# Side-chain changes in a minibinder against a thioredoxin-like protein

The target was a thioredoxin-like protein from Solirubrobacter pauli, possibly a single domain of it.

Target sequence: MRGDGRLVIVYGDYECPFCAVLDQRLAELDVRVCFRHFPVRSSHPRAWPAACAAEAAAEQGAFWPMHDALFADQGRLEDPHLWSRAESLGLDVEAFDAARRSAAVLARVKASFRAGVSCGVVTTPSAFLDGVLHPGRDVLAALGT

Starting binder sequence: MSEEEYAYEEAKAVFLEVLEIVKEEFGEEEYKRSKDLYEKLKNKPPEVFFREFLALLEYLRNR

Computed backbone of the complex, before any changes:
Amino acid sequence: MRGDGRLVIVYGDYECPFCAVLDQRLAELDVRVCFRHFPVRSSHPRAWPAACAAEAAAEQGAFWPMHDALFADQGRLEDPHLWSRAESLGLDVEAFDAARRSAAVLARVKASFRAGVSCGVVTTPSAFLDGVLHPGRDVLAALGT
Amino acid sequence: MSEEEYAYEEAKAVFLEVLEIVKEEFGEEEYKRSKDLYEKLKNKPPEVFFREFLALLEYLRNR
């Protein structure tokens, strides 16, 4: 979670271009953002590994730096690209590589996807504002933009 | 592709992911019914697809 202001809970996918757009737009607003993983594996083969990389970075206190690095270059999500990001962020790359493959990280990403489905998320991006689900970029209109 | 077209194709992919959840949590009979529903809906207009998909999720939540 980062930022201050009204809470926006975003379910997103690092291979989804509209998720990257929403993420940038929310960064320009005075809102508090909570990002939840919703990797759509059947259409986005690297979304799941990217979500695991973000969680692995989170174990070293670097969730948001990795999150931003993943959205900054959505065409480069292969294993060497994930390692390069971890190295550039100054992470322990060996620990990062082990964590992103760990059962604990895989379970967290799976639980995030299932939680989204349970709450009615069927596309990305999807965002909750004041308990109301807004698909796509509709949350921006609700925030007055 | 438009954001709306993208969302519809993604929702179909999500439905397929949900089928695995259904099989795991509700068993083979519910999986088969849900899969049959997908096959009927995958070529319907997006309005019909989203309405019925959200209805399925509500039904499963209340089981």

All structures and effects here were computed rather than measured, with each effect based on how a structure prediction model rated the interface.

## 1. Glu3Met and Glu17Asp

Glu3Met and Glu17Asp, both in the binder's first helix, were together predicted to boost binding. Met3 still lay against the target's Phe18 and Arg137, though without glutamate's salt bridge and hydrogen bond to that arginine. Asp17 kept the hydrogen bonds to the target backbone at Arg41 and Ser42, gave up a salt bridge to Arg41 and added a bond to the Ser42 side chain.

Binder Ala13 and Leu16 also settled against Ser42, so the shorter acid may have let the helix sit closer to this loop. This design became the current lead.

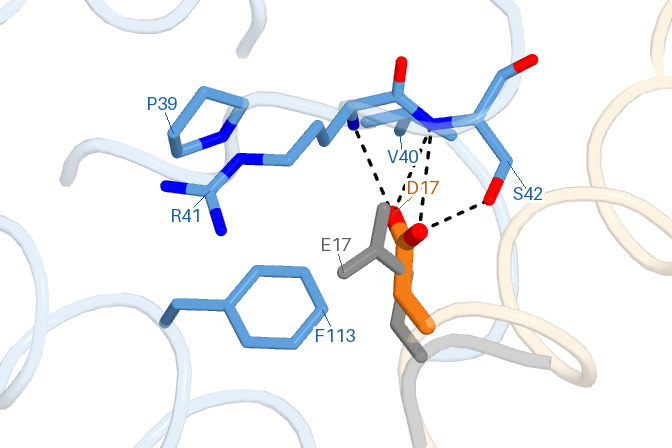
Glu17Asp, with the old side chain in gray, the new one in orange, and target residues including Arg41, Ser42 and Phe113 in blue. The close-ups each come from a single predicted structure, whose polar contacts are dashed; a bond that most other predictions lack is treated as absent in the text.

## 2. Glu10Ser, Val14Tyr and Leu57Tyr

With Glu10Ser, Val14Tyr and Leu57Tyr, predicted affinity was far lower than for the current lead. Ser10 lost glutamate's hydrogen bonds to target Thr124. Val14 had sat among the target's Phe38, Val40 and Val122, whereas Tyr14 spread as far as Phe113 and Thr124. In the third helix, Tyr57 gained a hydrogen bond to the target backbone at Val121. The extra contacts did not pay off, perhaps because a tyrosine ring crowded a site suited to valine.

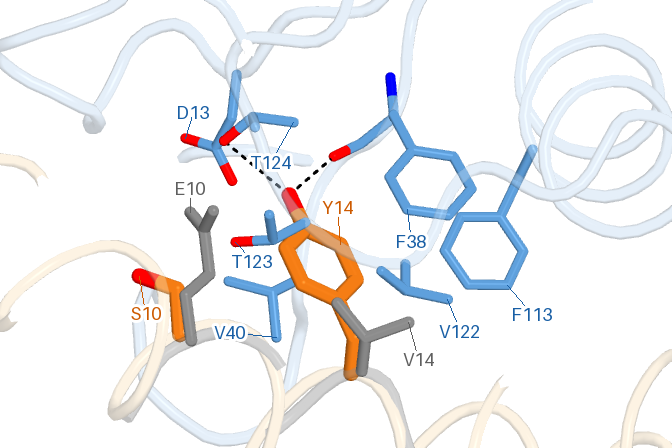
Val14Tyr and Glu10Ser beside target Phe38, Val40, Val122 and Thr124.

## 3. Ala7Phe and Phe53Leu

The pair Ala7Phe and Phe53Leu was predicted to diminish binding sharply. Ala7 had only grazed target Thr123, while Phe7 pressed against it and reached Phe18, Gly136 and Arg137. Leu53 kept the contact with target Val122. The new ring may have propped the first helix away from the target, or leucine may have filled its space less well.

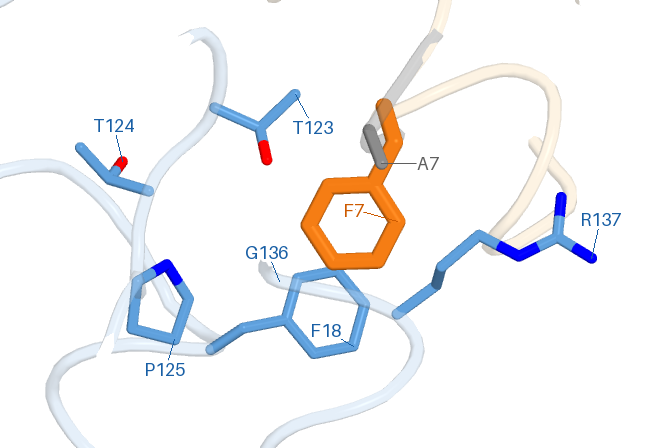
Ala7Phe among target Phe18, Thr123, Gly136 and Arg137.

## 4. Met3Gln, Phe50Asn and Leu54Phe

Combining Met3Gln, Phe50Asn and Leu54Phe had a negative predicted effect. Gln3 stayed on target Phe18 but exchanged Arg137 for Gly136. In the third helix, Phe50 had covered the target's Val122 and Thr123, and the small, polar Asn50 made no lasting contact. Losing that hydrophobic cover was a plausible cause, even though Phe54 touched target Gly120 as well as Val122.

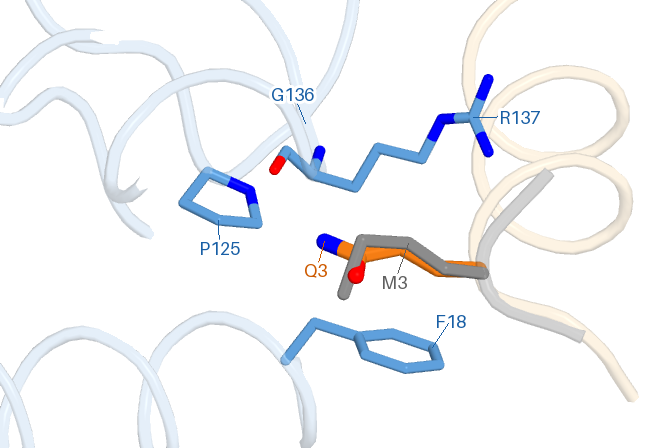
Met3Gln next to target Phe18, Gly136 and Arg137.

## 5. Asp17Tyr and Arg61Gln

Asp17Tyr with Arg61Gln was predicted to be very harmful. Tyr17 still touched target Phe113 but made none of aspartate's hydrogen bonds to Arg41 and Ser42, and binder Ala13 and Leu16 came away from Ser42. A compact carboxylate suits a loop's backbone NH groups, so removing it probably loosened this region. Gln61 gained a hydrogen bond to the target backbone at Ser118, which did not compensate.

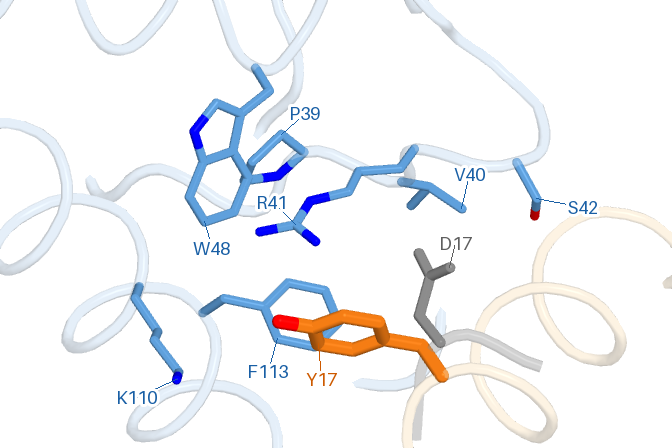
Asp17Tyr with target Arg41, Ser42 and Phe113.

## 6. Glu9Tyr and Ala11Gly

Predicted affinity was higher after Glu9Tyr and Ala11Gly. Their own contacts did not explain why: neither residue at position 9 held on to the target, and position 11 only brushed the target's Val122 and Thr123 before and after.

Nearby, binder Glu4 met target Arg137, and the backbone of binder Ala7 formed a hydrogen bond to target Thr123. Binder Glu10 gained a bond to target Ser43 and lost one to the Thr124 backbone. These shifts suggested a small resettling of the first helix. Both changes were carried forward.

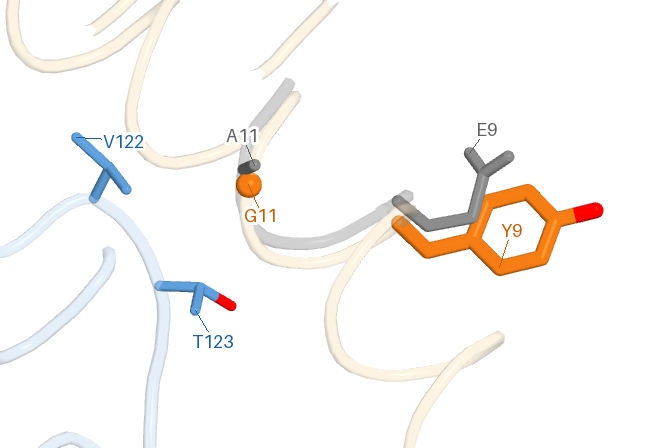
Ala11Gly and Glu9Tyr, shown with target Val122 and Thr123.

## 7. Val14Gln and Leu57Val

For Val14Gln plus Leu57Val, the predicted effect was strongly negative. Val14 had nestled against the target's Phe38, Val40 and Val122, and Leu57 against Val117. The changed binder could not be placed reliably, so its contacts were unknown. Forcing a polar amide into a hydrophobic patch could account for this, although shortening residue 57 may have contributed.

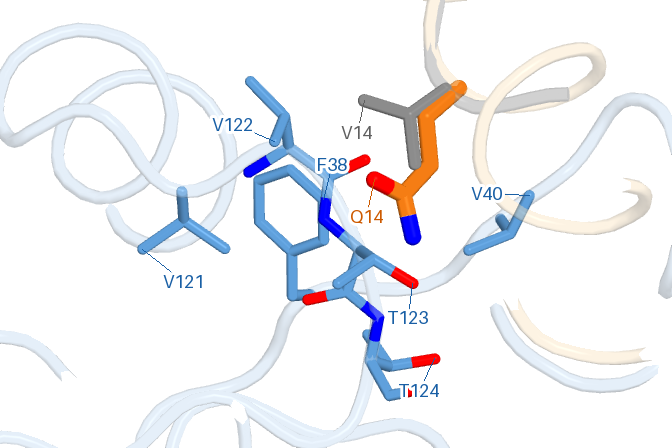
Val14Gln near target Phe38, Val40 and Val122.

## 8. Gly11Phe and Arg61Met

Introducing Gly11Phe and Arg61Met was predicted to diminish binding greatly. Phe11 rested on the target's Val122 and Thr123, but binder Ala7 lost its bond to Thr123 and binder Glu4 parted from target Arg137. The ring may have acted as a wedge. Met61 touched target Ser118 but could not donate the hydrogen bond that arginine had made to its backbone.

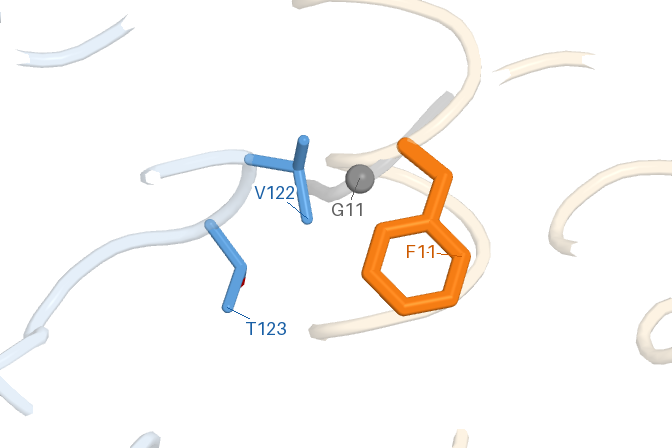
Gly11Phe alongside target Val122 and Thr123.

## 9. Glu10Val, Glu25Asp and Glu30Met

Together, Glu10Val, Glu25Asp and Glu30Met were predicted to be helpful. Glu10 had made hydrogen bonds to the target's Ser43, His44 and Thr124, but it also sat near the like charge of target Asp13. Val10 instead fitted against target Val40 and Thr123. Relief from repulsion, and from the cost of burying a charge, may have outweighed the lost bonds.

Asp25 preserved the salt bridge to target Arg114, and position 30, in the second helix, stayed clear of the target. No change was tested alone, and all three entered the current lead.

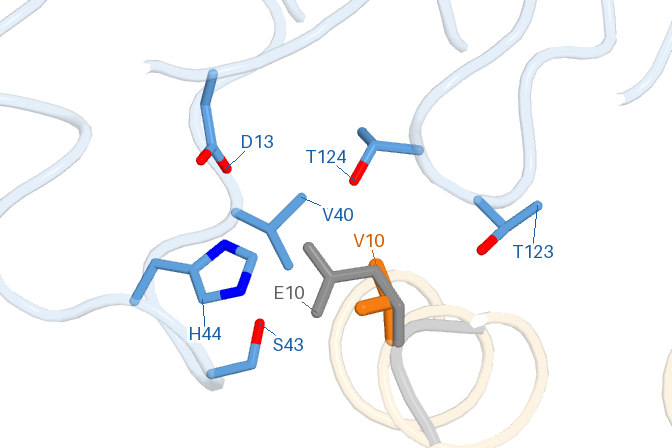
Glu10Val surrounded by target Asp13, Val40, His44, Thr123 and Thr124.

## 10. Met3Tyr, Tyr9Thr and Asp17Glu

The design with Met3Tyr, Tyr9Thr and Asp17Glu had lower predicted affinity. Tyr3 stayed on target Phe18 and bonded to the Gly136 backbone, but left Arg137. Tyr9 had by now come to lean on target Ser43, which Thr9 hardly reached. Glu17 kept the bonds to the target backbone but lost the one to the Ser42 side chain, and binder Ala13 withdrew from that loop. This again hinted that the shorter acid fitted better.

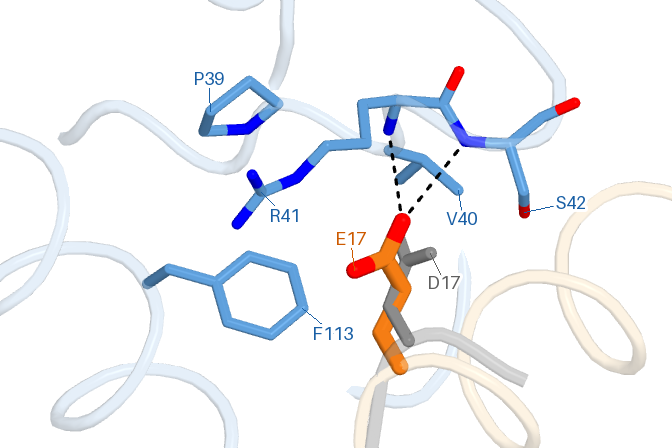
Asp17Glu beside target Arg41, Ser42 and Phe113.

## 11. Tyr6Leu and Tyr9Arg

Replacing two tyrosines, through Tyr6Leu and Tyr9Arg, was predicted to be harmful. Tyr6 had laid its ring against the target's Pro17 and Phe18 while hydrogen bonding to His44. Leucine, shorter and without a hydroxyl, retained only Phe18. Arg9 lost the contact with target Ser43, so both changes thinned the interface.

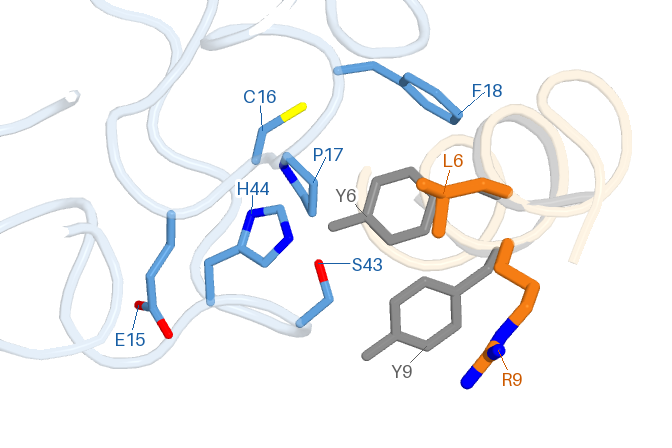
Tyr6Leu and Tyr9Arg with target Pro17, Phe18, Ser43 and His44.

## 12. Ala13Gln and Asp17Ala

Ala13Gln and Asp17Ala left predicted affinity much lower. Ala17 touched only target Phe113, having no way to reproduce aspartate's bonds to Arg41 and Ser42, and binder Leu16 also left Ser42. Gln13 made its own hydrogen bond to that serine, but apparently could not stand in for the carboxylate, and its bulk may have added to the cost.

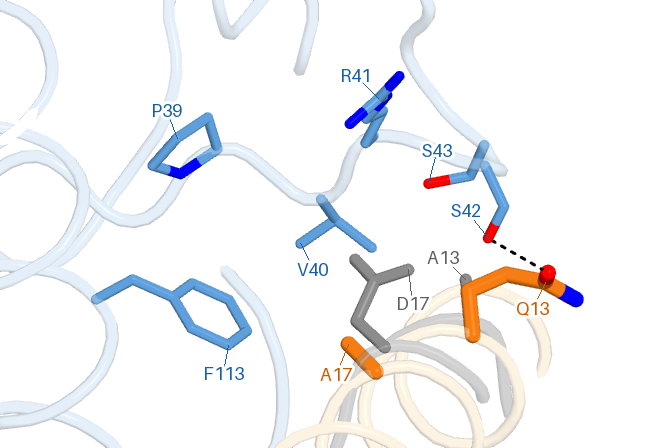
Asp17Ala and Ala13Gln near target Arg41, Ser42, Ser43 and Phe113.

## 13. Ala13Gly and Asn62Ser

Ala13Gly and Asn62Ser were predicted to be harmless, with no real gain either. Gly13 only skimmed the target's Ser42 and Ser43, where alanine had fitted snugly. New contacts, including a bond from binder Tyr9 to the Ser43 backbone, may have made up the difference. Position 62 stayed outside the interface, and the current lead was retained.

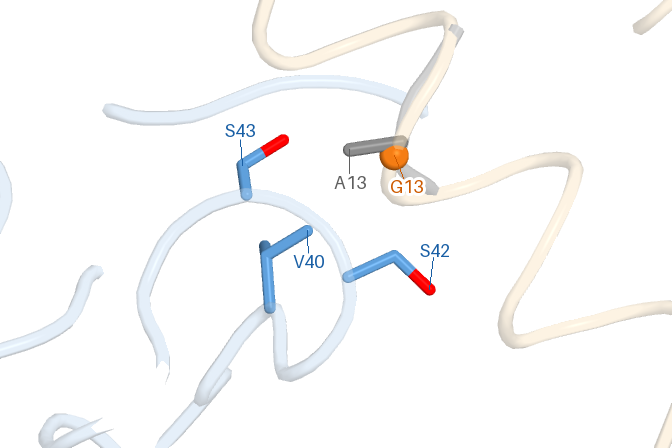
Ala13Gly facing target Val40, Ser42 and Ser43.

## 14. Ala7Pro and Asp25Gln

The predicted effect of Ala7Pro with Asp25Gln was negative. Pro7 kept the backbone hydrogen bond to target Thr123, but proline tends to strain a helix, and binder Glu4 lost touch with target Arg137. Neutral Gln25 gave up the salt bridge to target Arg114. Either change could have been responsible.

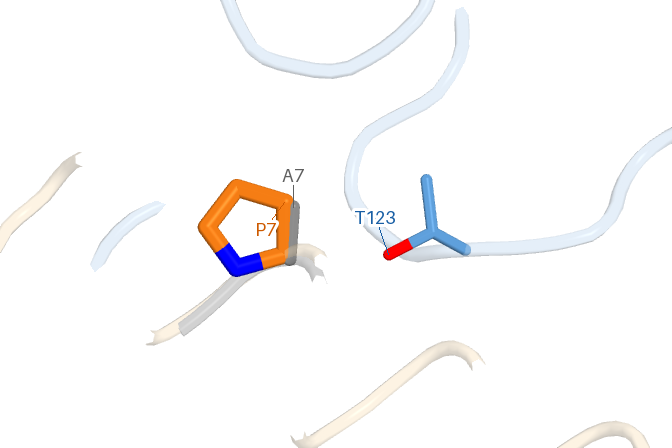
Ala7Pro next to target Thr123.

## 15. Glu4Lys and Ala7Gly

Predicted affinity was about the same with Glu4Lys and Ala7Gly. Lys4 no longer met target Arg137, suggesting that this contact was dispensable. Gly7 kept the hydrogen bond to target Thr123, which needed only the binder's backbone. Neither change was carried forward.

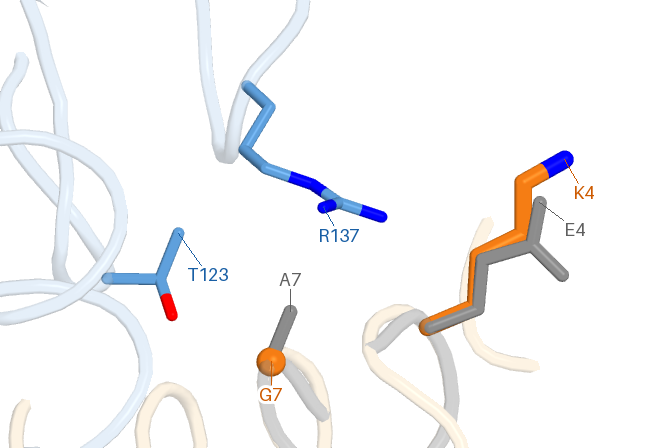
Ala7Gly and Glu4Lys with target Thr123 and Arg137.

## 16. Ala13Gln, Leu16Tyr and Phe53Ile

As a set, Ala13Gln, Leu16Tyr and Phe53Ile were predicted to diminish binding severely. Gln13 touched the target's Ser42 and Ser43 as alanine had, but Tyr16 made only faint contact with Ser42, and Ile53 scarcely reached target Val122. Weaker packing in both helices was a possible explanation, as was a poor fit for glutamine in alanine's place.

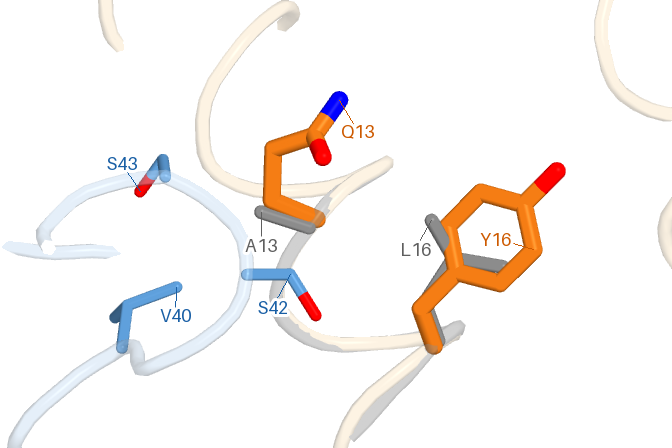
Ala13Gln and Leu16Tyr beside target Val40, Ser42 and Ser43.

## The best design and what this target wants

Design 9 was the best overall, with a confidently modelled interface and far higher predicted affinity than the start. It carried Glu3Met, Glu9Tyr, Glu10Val, Ala11Gly, Glu17Asp, Glu25Asp and Glu30Met.

Final binder sequence: MSMEEYAYYVGKAVFLDVLEIVKEDFGEEMYKRSKDLYEKLKNKPPEVFFREFLALLEYLRNR

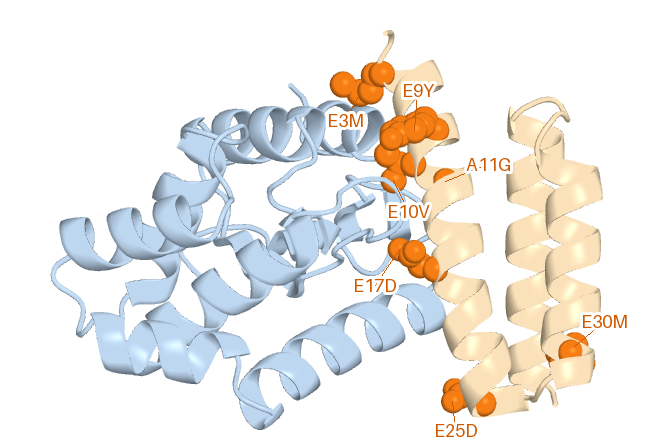
The final complex, with the target in pale blue, the binder in pale orange, and side chains that differ from the start as orange spheres.

Since changes always came in groups, preferences at single positions remain inferences. The predictions favored a compact hydrophobic center, with binder Val10 and Val14 against the target's Phe38, Val40, Val122 and Thr123, and no acid near target Asp13. From the third helix, Phe50, Phe53 and Leu54 covered target Val122.

Around this center, they favored Asp17 for hydrogen bonds to the target's Arg41 and Ser42, Tyr6 against the target's Pro17, Phe18 and His44, Met3 on target Phe18, and Tyr9 by target Ser43. The best design also paired acids at binder positions 24 and 25 with target Arg114, and binder Arg61 with the target backbone at Ser118. Alanine or glycine suited binder positions 7, 11 and 13, where the helix ran close to the target.

The predictions went against designs that put bulk at those three positions, proline at 7, or a large or polar residue at 14. They also disfavored those that removed the acid at 17 or the aromatic rings at 6, 50 or 53, even when new contacts appeared elsewhere.